# Designing a minibinder against a Devosia SleB domain protein

The target is a cell wall hydrolase SleB domain-containing protein from Devosia, possibly just one domain of it.

Target sequence: MTPDLLAAYVASGYQPTAKRAEVANAERDCLAQAIYHEARGESAAGQLAVANVIVNRARSSKYPSSLCGVIYQGAKNGRYRCQFTFACDGRDDAPGERQAWARSMALAKDVYAEYATGEEIGAVPDNALFYHTTNVRPSWAYTYSRVAEVGSHIFYAPN

Starting binder: SDEDLIEQVGDFIALMYLKIMKEIKKIKSREELEEFIEKMKKRSSKFFDNMEEKLESEESKKLVKEYKEVMLEFLDELLAEN

The predicted pose of the binder on its target:
Amino acid sequence: MTPDLLAAYVASGYQPTAKRAEVANAERDCLAQAIYHEARGESAAGQLAVANVIVNRARSSKYPSSLCGVIYQGAKNGRYRCQFTFACDGRDDAPGERQAWARSMALAKDVYAEYATGEEIGAVPDNALFYHTTNVRPSWAYTYSRVAEVGSHIFYAPN
Amino acid sequence: SDEDLIEQVGDFIALMYLKIMKEIKKIKSREELEEFIEKMKKRSSKFFDNMEEKLESEESKKLVKEYKEVMLEFLDELLAEN
Repeated sequence: MTPDLLAAYVASGYQPTAKRAEVANAERDCLAQAIYHEARGESAAGQLAVANVIVNRARSSKYPSSLCGVIYQGAKNGRYRCQFTFACDGRDDAPGERQAWARSMALAKDVYAEYATGEEIGAVPDNALFYHTTNVRPSWAYTYSRVAEVGSHIFYAPN
Repeated sequence: SDEDLIEQVGDFIALMYLKIMKEIKKIKSREELEEFIEKMKKRSSKFFDNMEEKLESEESKKLVKEYKEVMLEFLDELLAEN
């Protein structure tokens, strides 16, 4: 595709195919599920920080290239070996949780828009790839650099 | 897959073009324009470099390198024309 053809294509009106729209919807849904299950009890800043790590991973050459791929990483090694606990169990919807889900969806839409255009999310450094809650001490944590603490989560980058 | 990554690159190019053309209309000064264009060049370069690193085939890597050059030239032309 030449530069002139690309400019003409976009100037004529960009319309995503049904396939691309379905992919975008699936990506937003995966992100919303991760925010909801991993961080629904956190502040907005804490939720954004968790979402930021997922985006950072999807942008890294060391991880799958999609948000869904990052979130369900490990599922191919066994249904119950997911990087995110909720990825191996069912989704729950309850009246109070419906509001938390709606907030997770709204945040996922905003984060996905920034992800899709290469924008920095800005809640944690763009090299932050790991996190754990303050009440645990995973063995991998001493291997990496601690780069942020937001709410009840501590964030790490590779050295 | 390389095919999925190339589709993401296409989406990025189209969405970035629309965003740039929408935002540039709001810019009133030469300094704001220069700052905006430099920001868009850095963001685009980072995206394309990352995608090139993820791609497996040399043909796909070459294609993304060409798209990067096209985007950066487009941004330079916008700066020169305004």

Every structure and every verdict on binding here comes from computation, and none from measurement.

## Binder helices 1 and 2

Q: Is A14D with K54I predicted to be affinity-enhancing, affinity-reducing or affinity-neutral?

A: Strongly affinity-reducing, by prediction. In the starting binder, Ala14 on helix 1 rests against the target's Tyr14. Lys54 on helix 2 hydrogen-bonds to the target's Ser65 and to the backbone of its Ala58 and Ser60. The mutant cannot be placed reliably on the target. Aspartate puts a charge beside an aromatic ring and isoleucine has no side-chain hydrogen-bond donor, so either swap could be responsible.

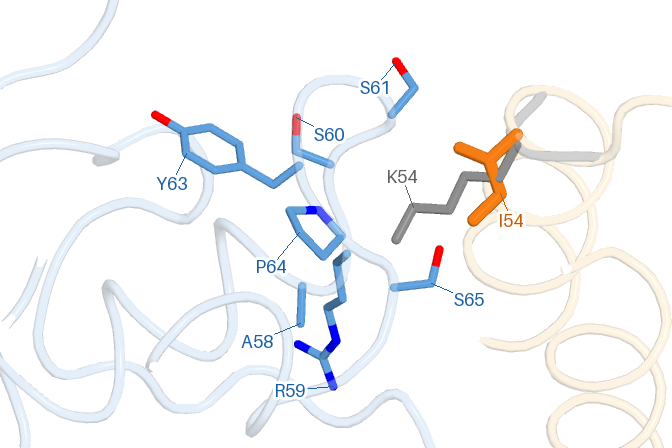
K54I laid onto the earlier pose near target Ala58, Ser60 and Ser65, with the old side chain gray, the new one orange and target residues blue. Only one of the repeated predictions is pictured each time, with dashes for its possible hydrogen bonds; the description keeps to bonds found in a majority of the models.

Q: Is A14L with Y17L expected to make the binder stickier?

A: No, it is modelled as less sticky. Binder Tyr17, a turn along from Ala14, lies against the target's Val10, and the mutant yields no trustworthy pose. Leucine may be too bulky at 14, or a poor substitute for the broad ring at 17. The starting binder remains the parent sequence.

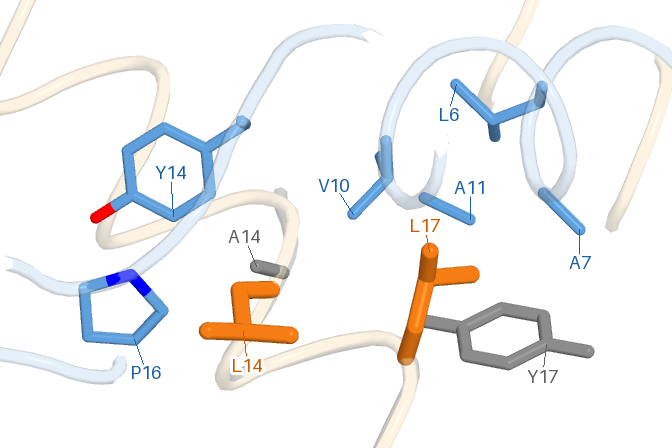
A14L and Y17L, with target Val10, Ala11 and Tyr14.

Q: Is E7D a predicted improvement or regression over the parent sequence?

A: Neither; it is predicted to perform on par. Glu7 on binder helix 1 forms salt bridges with the target's Lys19 and Arg20. The shorter aspartate keeps only the one to Arg20, suggesting that the other adds little. The parent sequence is unchanged.

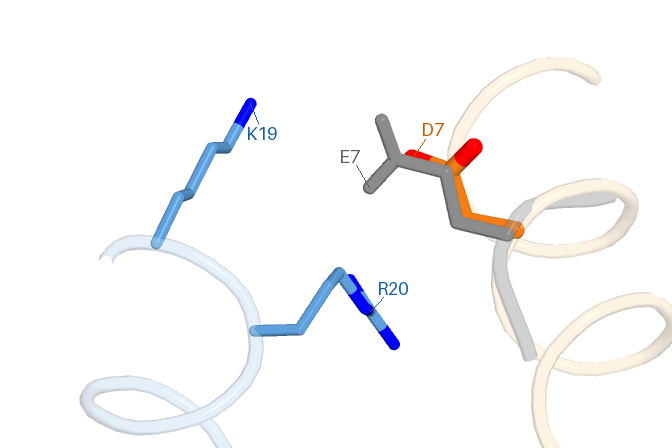
E7D, with target Lys19 and Arg20.

Q: Put plainly, does E7D with K54R help or harm predicted binding?

A: It helps in the model, and this mutant becomes the parent sequence. Asp7 again pairs with the target's Arg20. Arg54 keeps the hydrogen bonds to the target backbone at Ala58 and Ser60 and adds one at Tyr63, while giving up the bond to Ser65. Binder Gln8 shifts from that serine's backbone to its side chain. Since E7D alone is neutral, the gain points to arginine, whose guanidinium group can serve several backbone carbonyls at once.

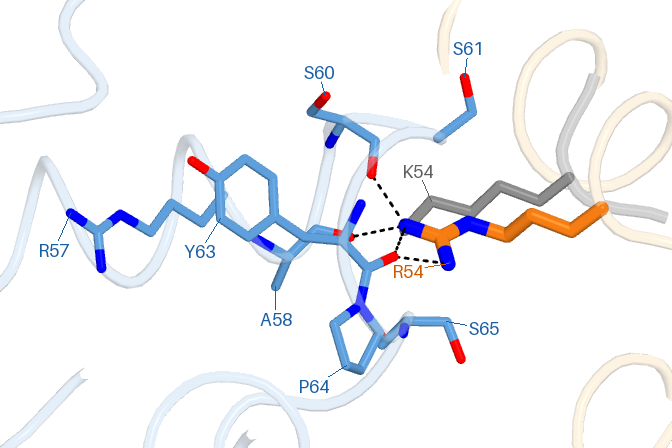
K54R, with target Ala58, Ser60, Tyr63 and Ser65.

Q: How would you categorise the expected effect of L15Y with R54W on affinity?

A: It is computed to be strongly affinity-reducing, and is dropped. Leu15 on binder helix 1 only grazes the target's Ala116 and Thr117, while Arg54 holds the backbone bonds just described. With both replaced, no dependable pose emerges. Tryptophan cannot reproduce arginine's fan of donors, though the larger tyrosine may also interfere.

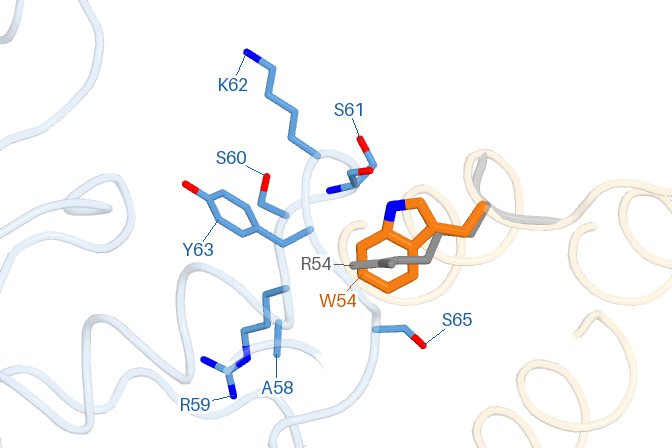
R54W laid onto the earlier pose, with target Ala58, Ser60 and Tyr63.

Q: Would A14E with R54Q make the modelled binder stickier?

A: No, it is predicted to be far less sticky, so the parent sequence stays. The mutant's placement is too uncertain to read contacts from. Glutamate brings charge and bulk to where alanine meets the target's Tyr14. Glutamine can donate hydrogen bonds, but it is shorter than arginine and uncharged. Their effects cannot be separated here.

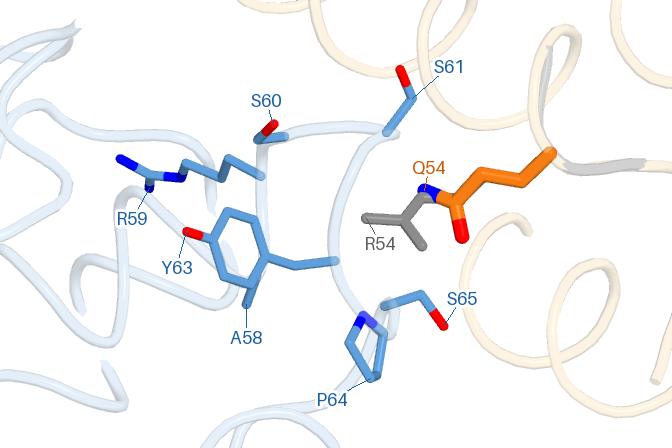
R54Q laid onto the earlier pose, with target Ala58, Ser60 and Tyr63.

## The margins of the interface

Q: For predicted binding, is D4E a step forward or back?

A: A predicted step forward, and it joins the parent sequence. Binder position 4, early in helix 1, makes no lasting contact with the target as either acid, and binder Ile13 loses a contact with the target's Tyr9. The contacts do not explain the gain, although glutamate generally suits a helix better than aspartate.

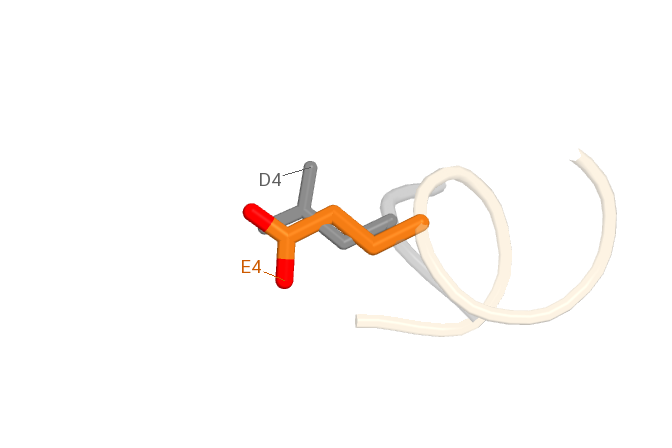
D4E, with no target residue near enough to draw.

Q: Does G10N help or harm binding in the model?

A: It helps predicted binding and is carried forward. Neither glycine nor asparagine at this helix 1 position touches the target consistently. On binder helix 3, Val70 gains contact with the target's Pro3, while Glu77 comes near the target's like-charged Asp4. These mixed changes offer no clear explanation; replacing a flexible glycine may steady the helix.

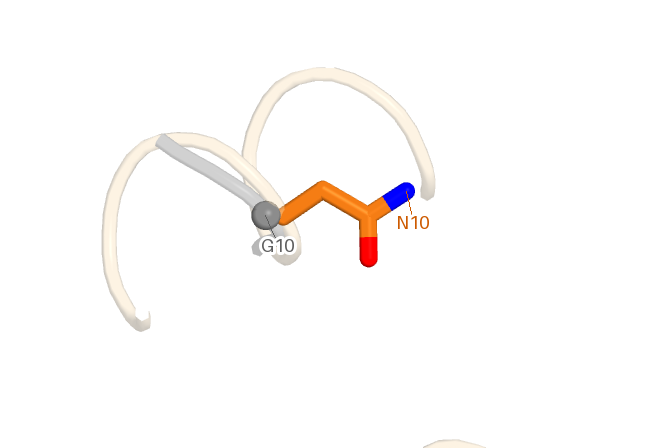
G10N, with no target residue within drawing range.

Q: Is M16L with V70A expected to enhance affinity, reduce it or leave it alone?

A: It is predicted to enhance affinity, and both swaps enter the parent sequence. Binder Met16 leans on the target's Thr117, which leucine hardly reaches, and Ala70 gives up valine's contacts with the target's Thr2, Pro3 and Leu6. In exchange, binder Leu18 meets the target's Tyr14, and binder Tyr67 bonds to the target's Met1 backbone and rests on its Leu6. The unfavorable pairing of binder Glu77 with target Asp4 also disappears. Smaller side chains may let the binder settle differently, but neither swap can be credited alone.

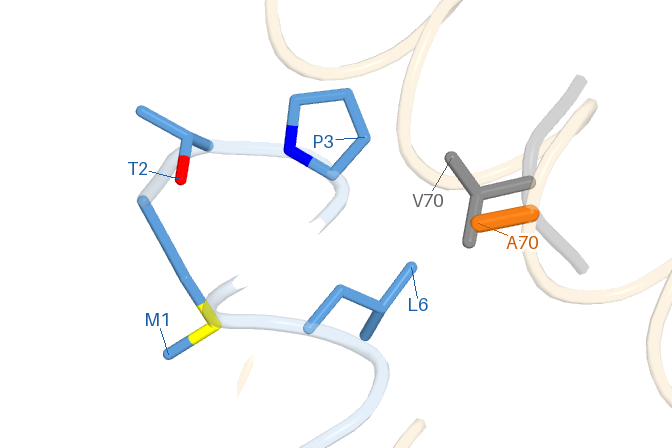
V70A, with target Met1, Thr2, Pro3 and Leu6.

## Around the target's Tyr14 and Ser65

Q: Does A14V with R54K make the binder stickier in the prediction?

A: No, it is modelled as far less sticky and is discarded. Val14 still touches the target's Tyr14 and adds its Tyr9, but binder Leu18 loses hold of Tyr14. Lys54 trades the bond to the target's Tyr63 backbone for one to Ser65, and binder Gln8 loses its own bond to that serine. Both swaps preserve chemical character, so the precise shape of these side chains probably matters.

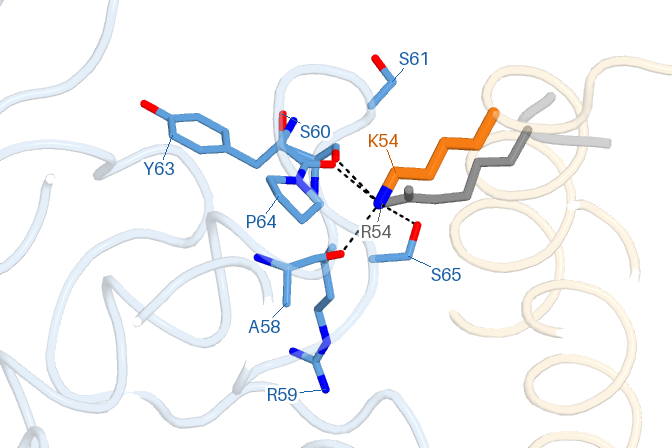
R54K, with target Ala58, Ser60, Tyr63 and Ser65.

Q: Is D11I with A14K a computed improvement or regression?

A: A large predicted regression, leaving the parent sequence in place. Asp11 on binder helix 1 hydrogen-bonds to the target's Tyr14 and forms a salt bridge with its Arg20. Isoleucine can do neither, and lysine puts a long, charged chain in Ala14's place. No reliable pose is found, and either swap could account for that.

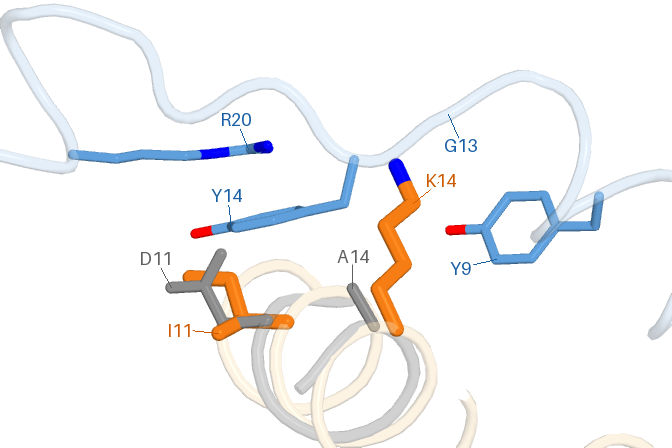
D11I and A14K, with target Tyr9, Tyr14 and Arg20.

Q: Simply put, should Q8R with L18I help or harm binding?

A: It is expected to harm binding and is not kept. Arg8 preserves glutamine's hydrogen bond to the target's Ser65 and adds one to its backbone. However, Ile18 lacks leucine's contact with the target's Tyr14, perhaps because it branches closer to the helix. Binder Ile13 and Tyr17 also lose contact with the target's Leu6 and Ala11, respectively. The extra hydrogen bond apparently cannot offset the lost packing.

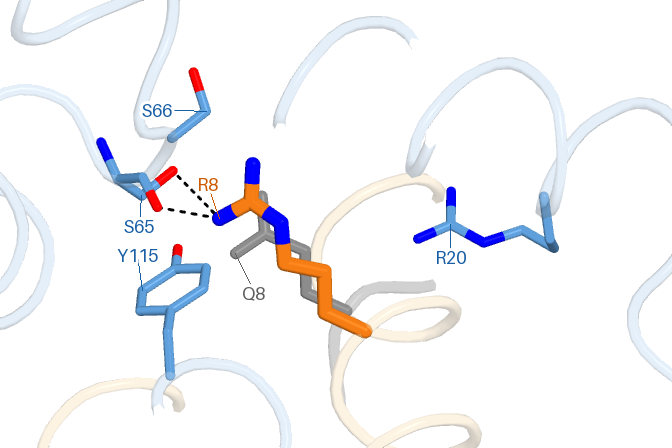
Q8R, with target Arg20, Ser65 and Ser66.

Q: Which category does the model give R54N: affinity-enhancing, affinity-reducing or affinity-neutral?

A: Strongly affinity-reducing in the model, so Arg54 stays. This single swap leaves the binder without a credible pose, showing how much the prediction depends on this position. Asparagine is polar, but uncharged and probably too short to bridge the target backbone at Ala58, Ser60 and Tyr63.

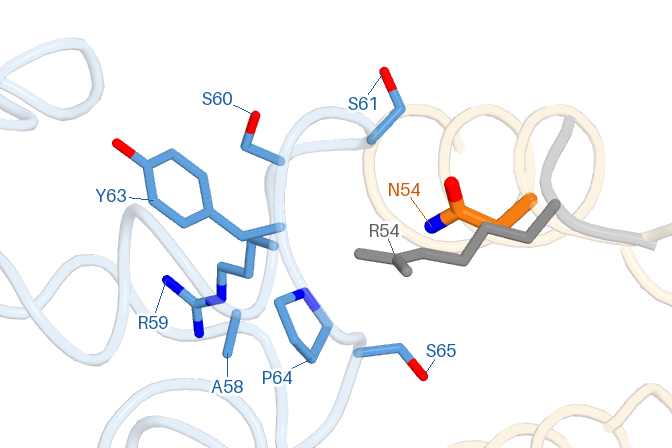
R54N, with target Ala58, Ser60 and Tyr63.

Q: Is the binder predicted to be stickier with A14V and N50S?

A: No, it is predicted to be less sticky, and neither swap is adopted. Ser50 on binder helix 2 keeps asparagine's bond to the target's Arg59 backbone. Val14 again touches the target's Tyr9 and Tyr14, and again binder Leu18 loses Tyr14. Binder Tyr67 also loses its bond to target Met1. The repetition suggests that valine disturbs the fit around Tyr14, although it is never tested alone.

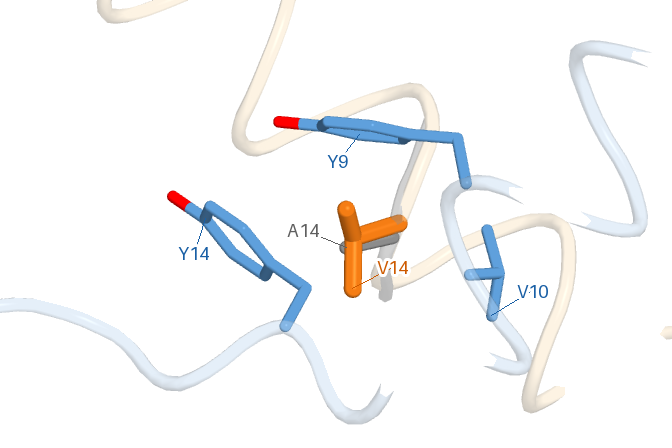
A14V, with target Tyr9, Val10 and Tyr14.

## The target's Thr117 region and N-terminus

Q: Does K19P represent a modelled improvement or regression?

A: A large modelled regression, so it is rejected. Binder Lys19 lies against the target's Thr117 and forms a salt bridge with its Glu119. Proline does neither, and it tends to kink helices. That may explain why the losses spread, with binder Leu18 leaving target Tyr14 and binder Glu53 losing its hydrogen bond to target Ser61.

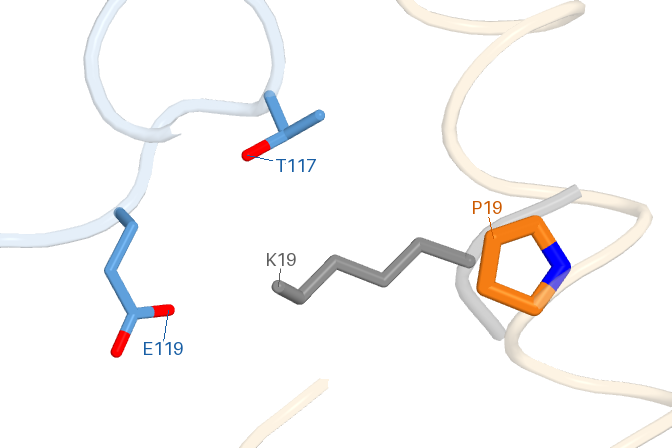
K19P, with target Thr117 and Glu119.

Q: In plain terms, does L15F with L63N help or harm computed binding?

A: It harms computed binding, and the parent sequence holds. Phe15 sits against the target's Ala116 more fully than leucine does, while Asn63 on binder helix 3 gives up a faint contact with target Met1. Binder Leu18 loses target Tyr14, and binder Tyr67 loses its bond to Met1. The larger ring may shift the binder, or asparagine may unsettle helix 3.

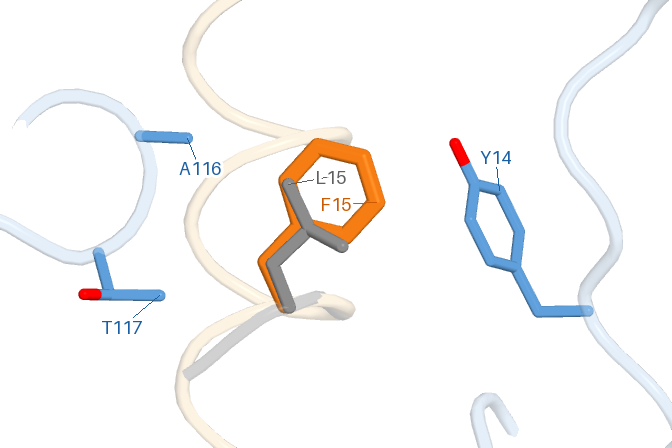
L15F, with target Tyr14, Ala116 and Thr117.

Q: How should Q8E with M71L be categorised for predicted affinity?

A: As affinity-reducing in the prediction, so it is set aside. Glu8 keeps the hydrogen bond to the target's Ser65, and Leu71 on helix 3 gains a contact with the target's Leu6 that methionine lacks. Yet binder Leu18 loses target Tyr14, binder Tyr67 loses its bond to target Met1, and binder Glu77 again approaches target Asp4. The cost seems to lie in this wider rearrangement.

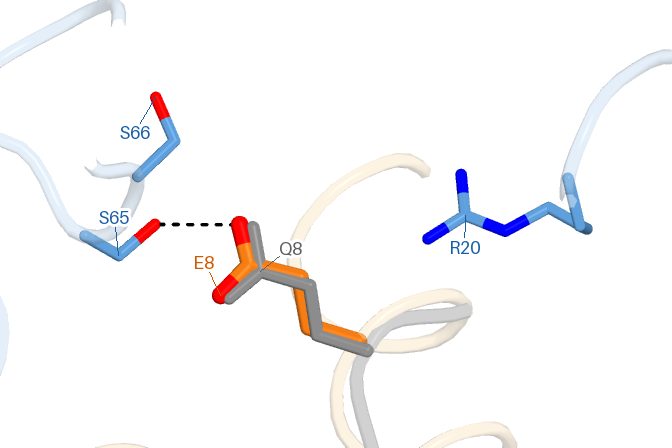
Q8E, with target Arg20, Ser65 and Ser66.

Q: Is Y67F expected to make the binder stickier?

A: No, it is predicted to be about equally sticky, and Tyr67 is retained. Lacking the hydroxyl, Phe67 loses the bond to the target's Met1 backbone, and its ring rests on Met1 instead of Leu6. Binder Tyr17 moves from target Ala11 to Leu6. That hydrogen bond therefore looks dispensable when an aromatic contact remains.

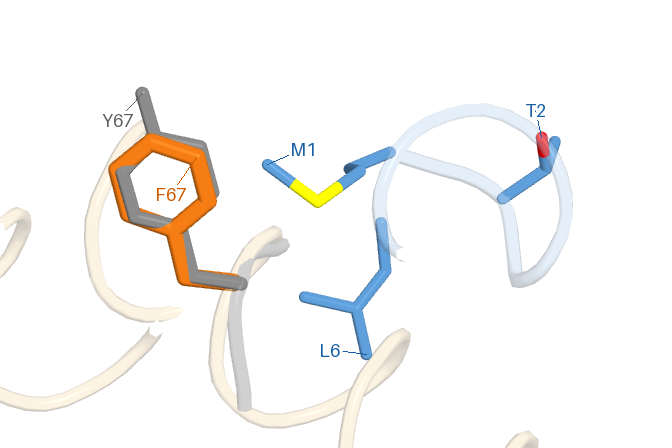
Y67F, with target Met1, Thr2 and Leu6.

## What this target wants

The best design carries D4E, E7D, G10N, M16L, K54R and V70A. It has a confidently modelled interface and is predicted to bind far better than the starting binder.

Final binder: SDEELIDQVNDFIALLYLKIMKEIKKIKSREELEEFIEKMKKRSSKFFDNMEERLESEESKKLVKEYKEAMLEFLDELLAEN

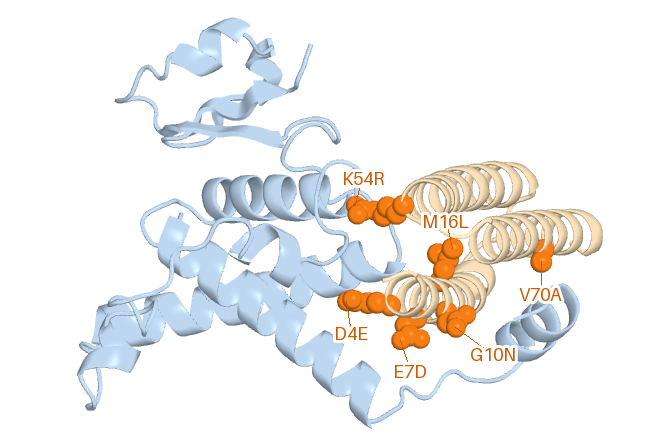
The final complex, with the target pale blue, the binder pale orange and the side chains changed from the start as orange spheres.

The predictions favor a long, positively charged hydrogen-bond donor at binder position 54, preferably arginine, facing the target backbone at Ala58, Ser60 and Tyr63. Polar binder residues Gln8, Asn50 and Glu53 engage the same stretch.

Along helix 1, they favor a small Ala14 and a nonpolar Leu18 against the target's Tyr14; every mutant that replaces Ala14 fares worse, though each has a second swap. Acids at binder positions 7 and 11 meet the target's Arg20, and binder Lys19 pairs with its Glu119. Binder Phe12, Ile13 and Tyr17 supply packing against target Thr117, Leu6 and Val10, respectively, while either tyrosine or phenylalanine serves at 67.

The predictions argue against shortening position 54, adding bulk or charge at 14, placing proline at 19, and gaining a local contact at the expense of the packing around the target's Tyr14.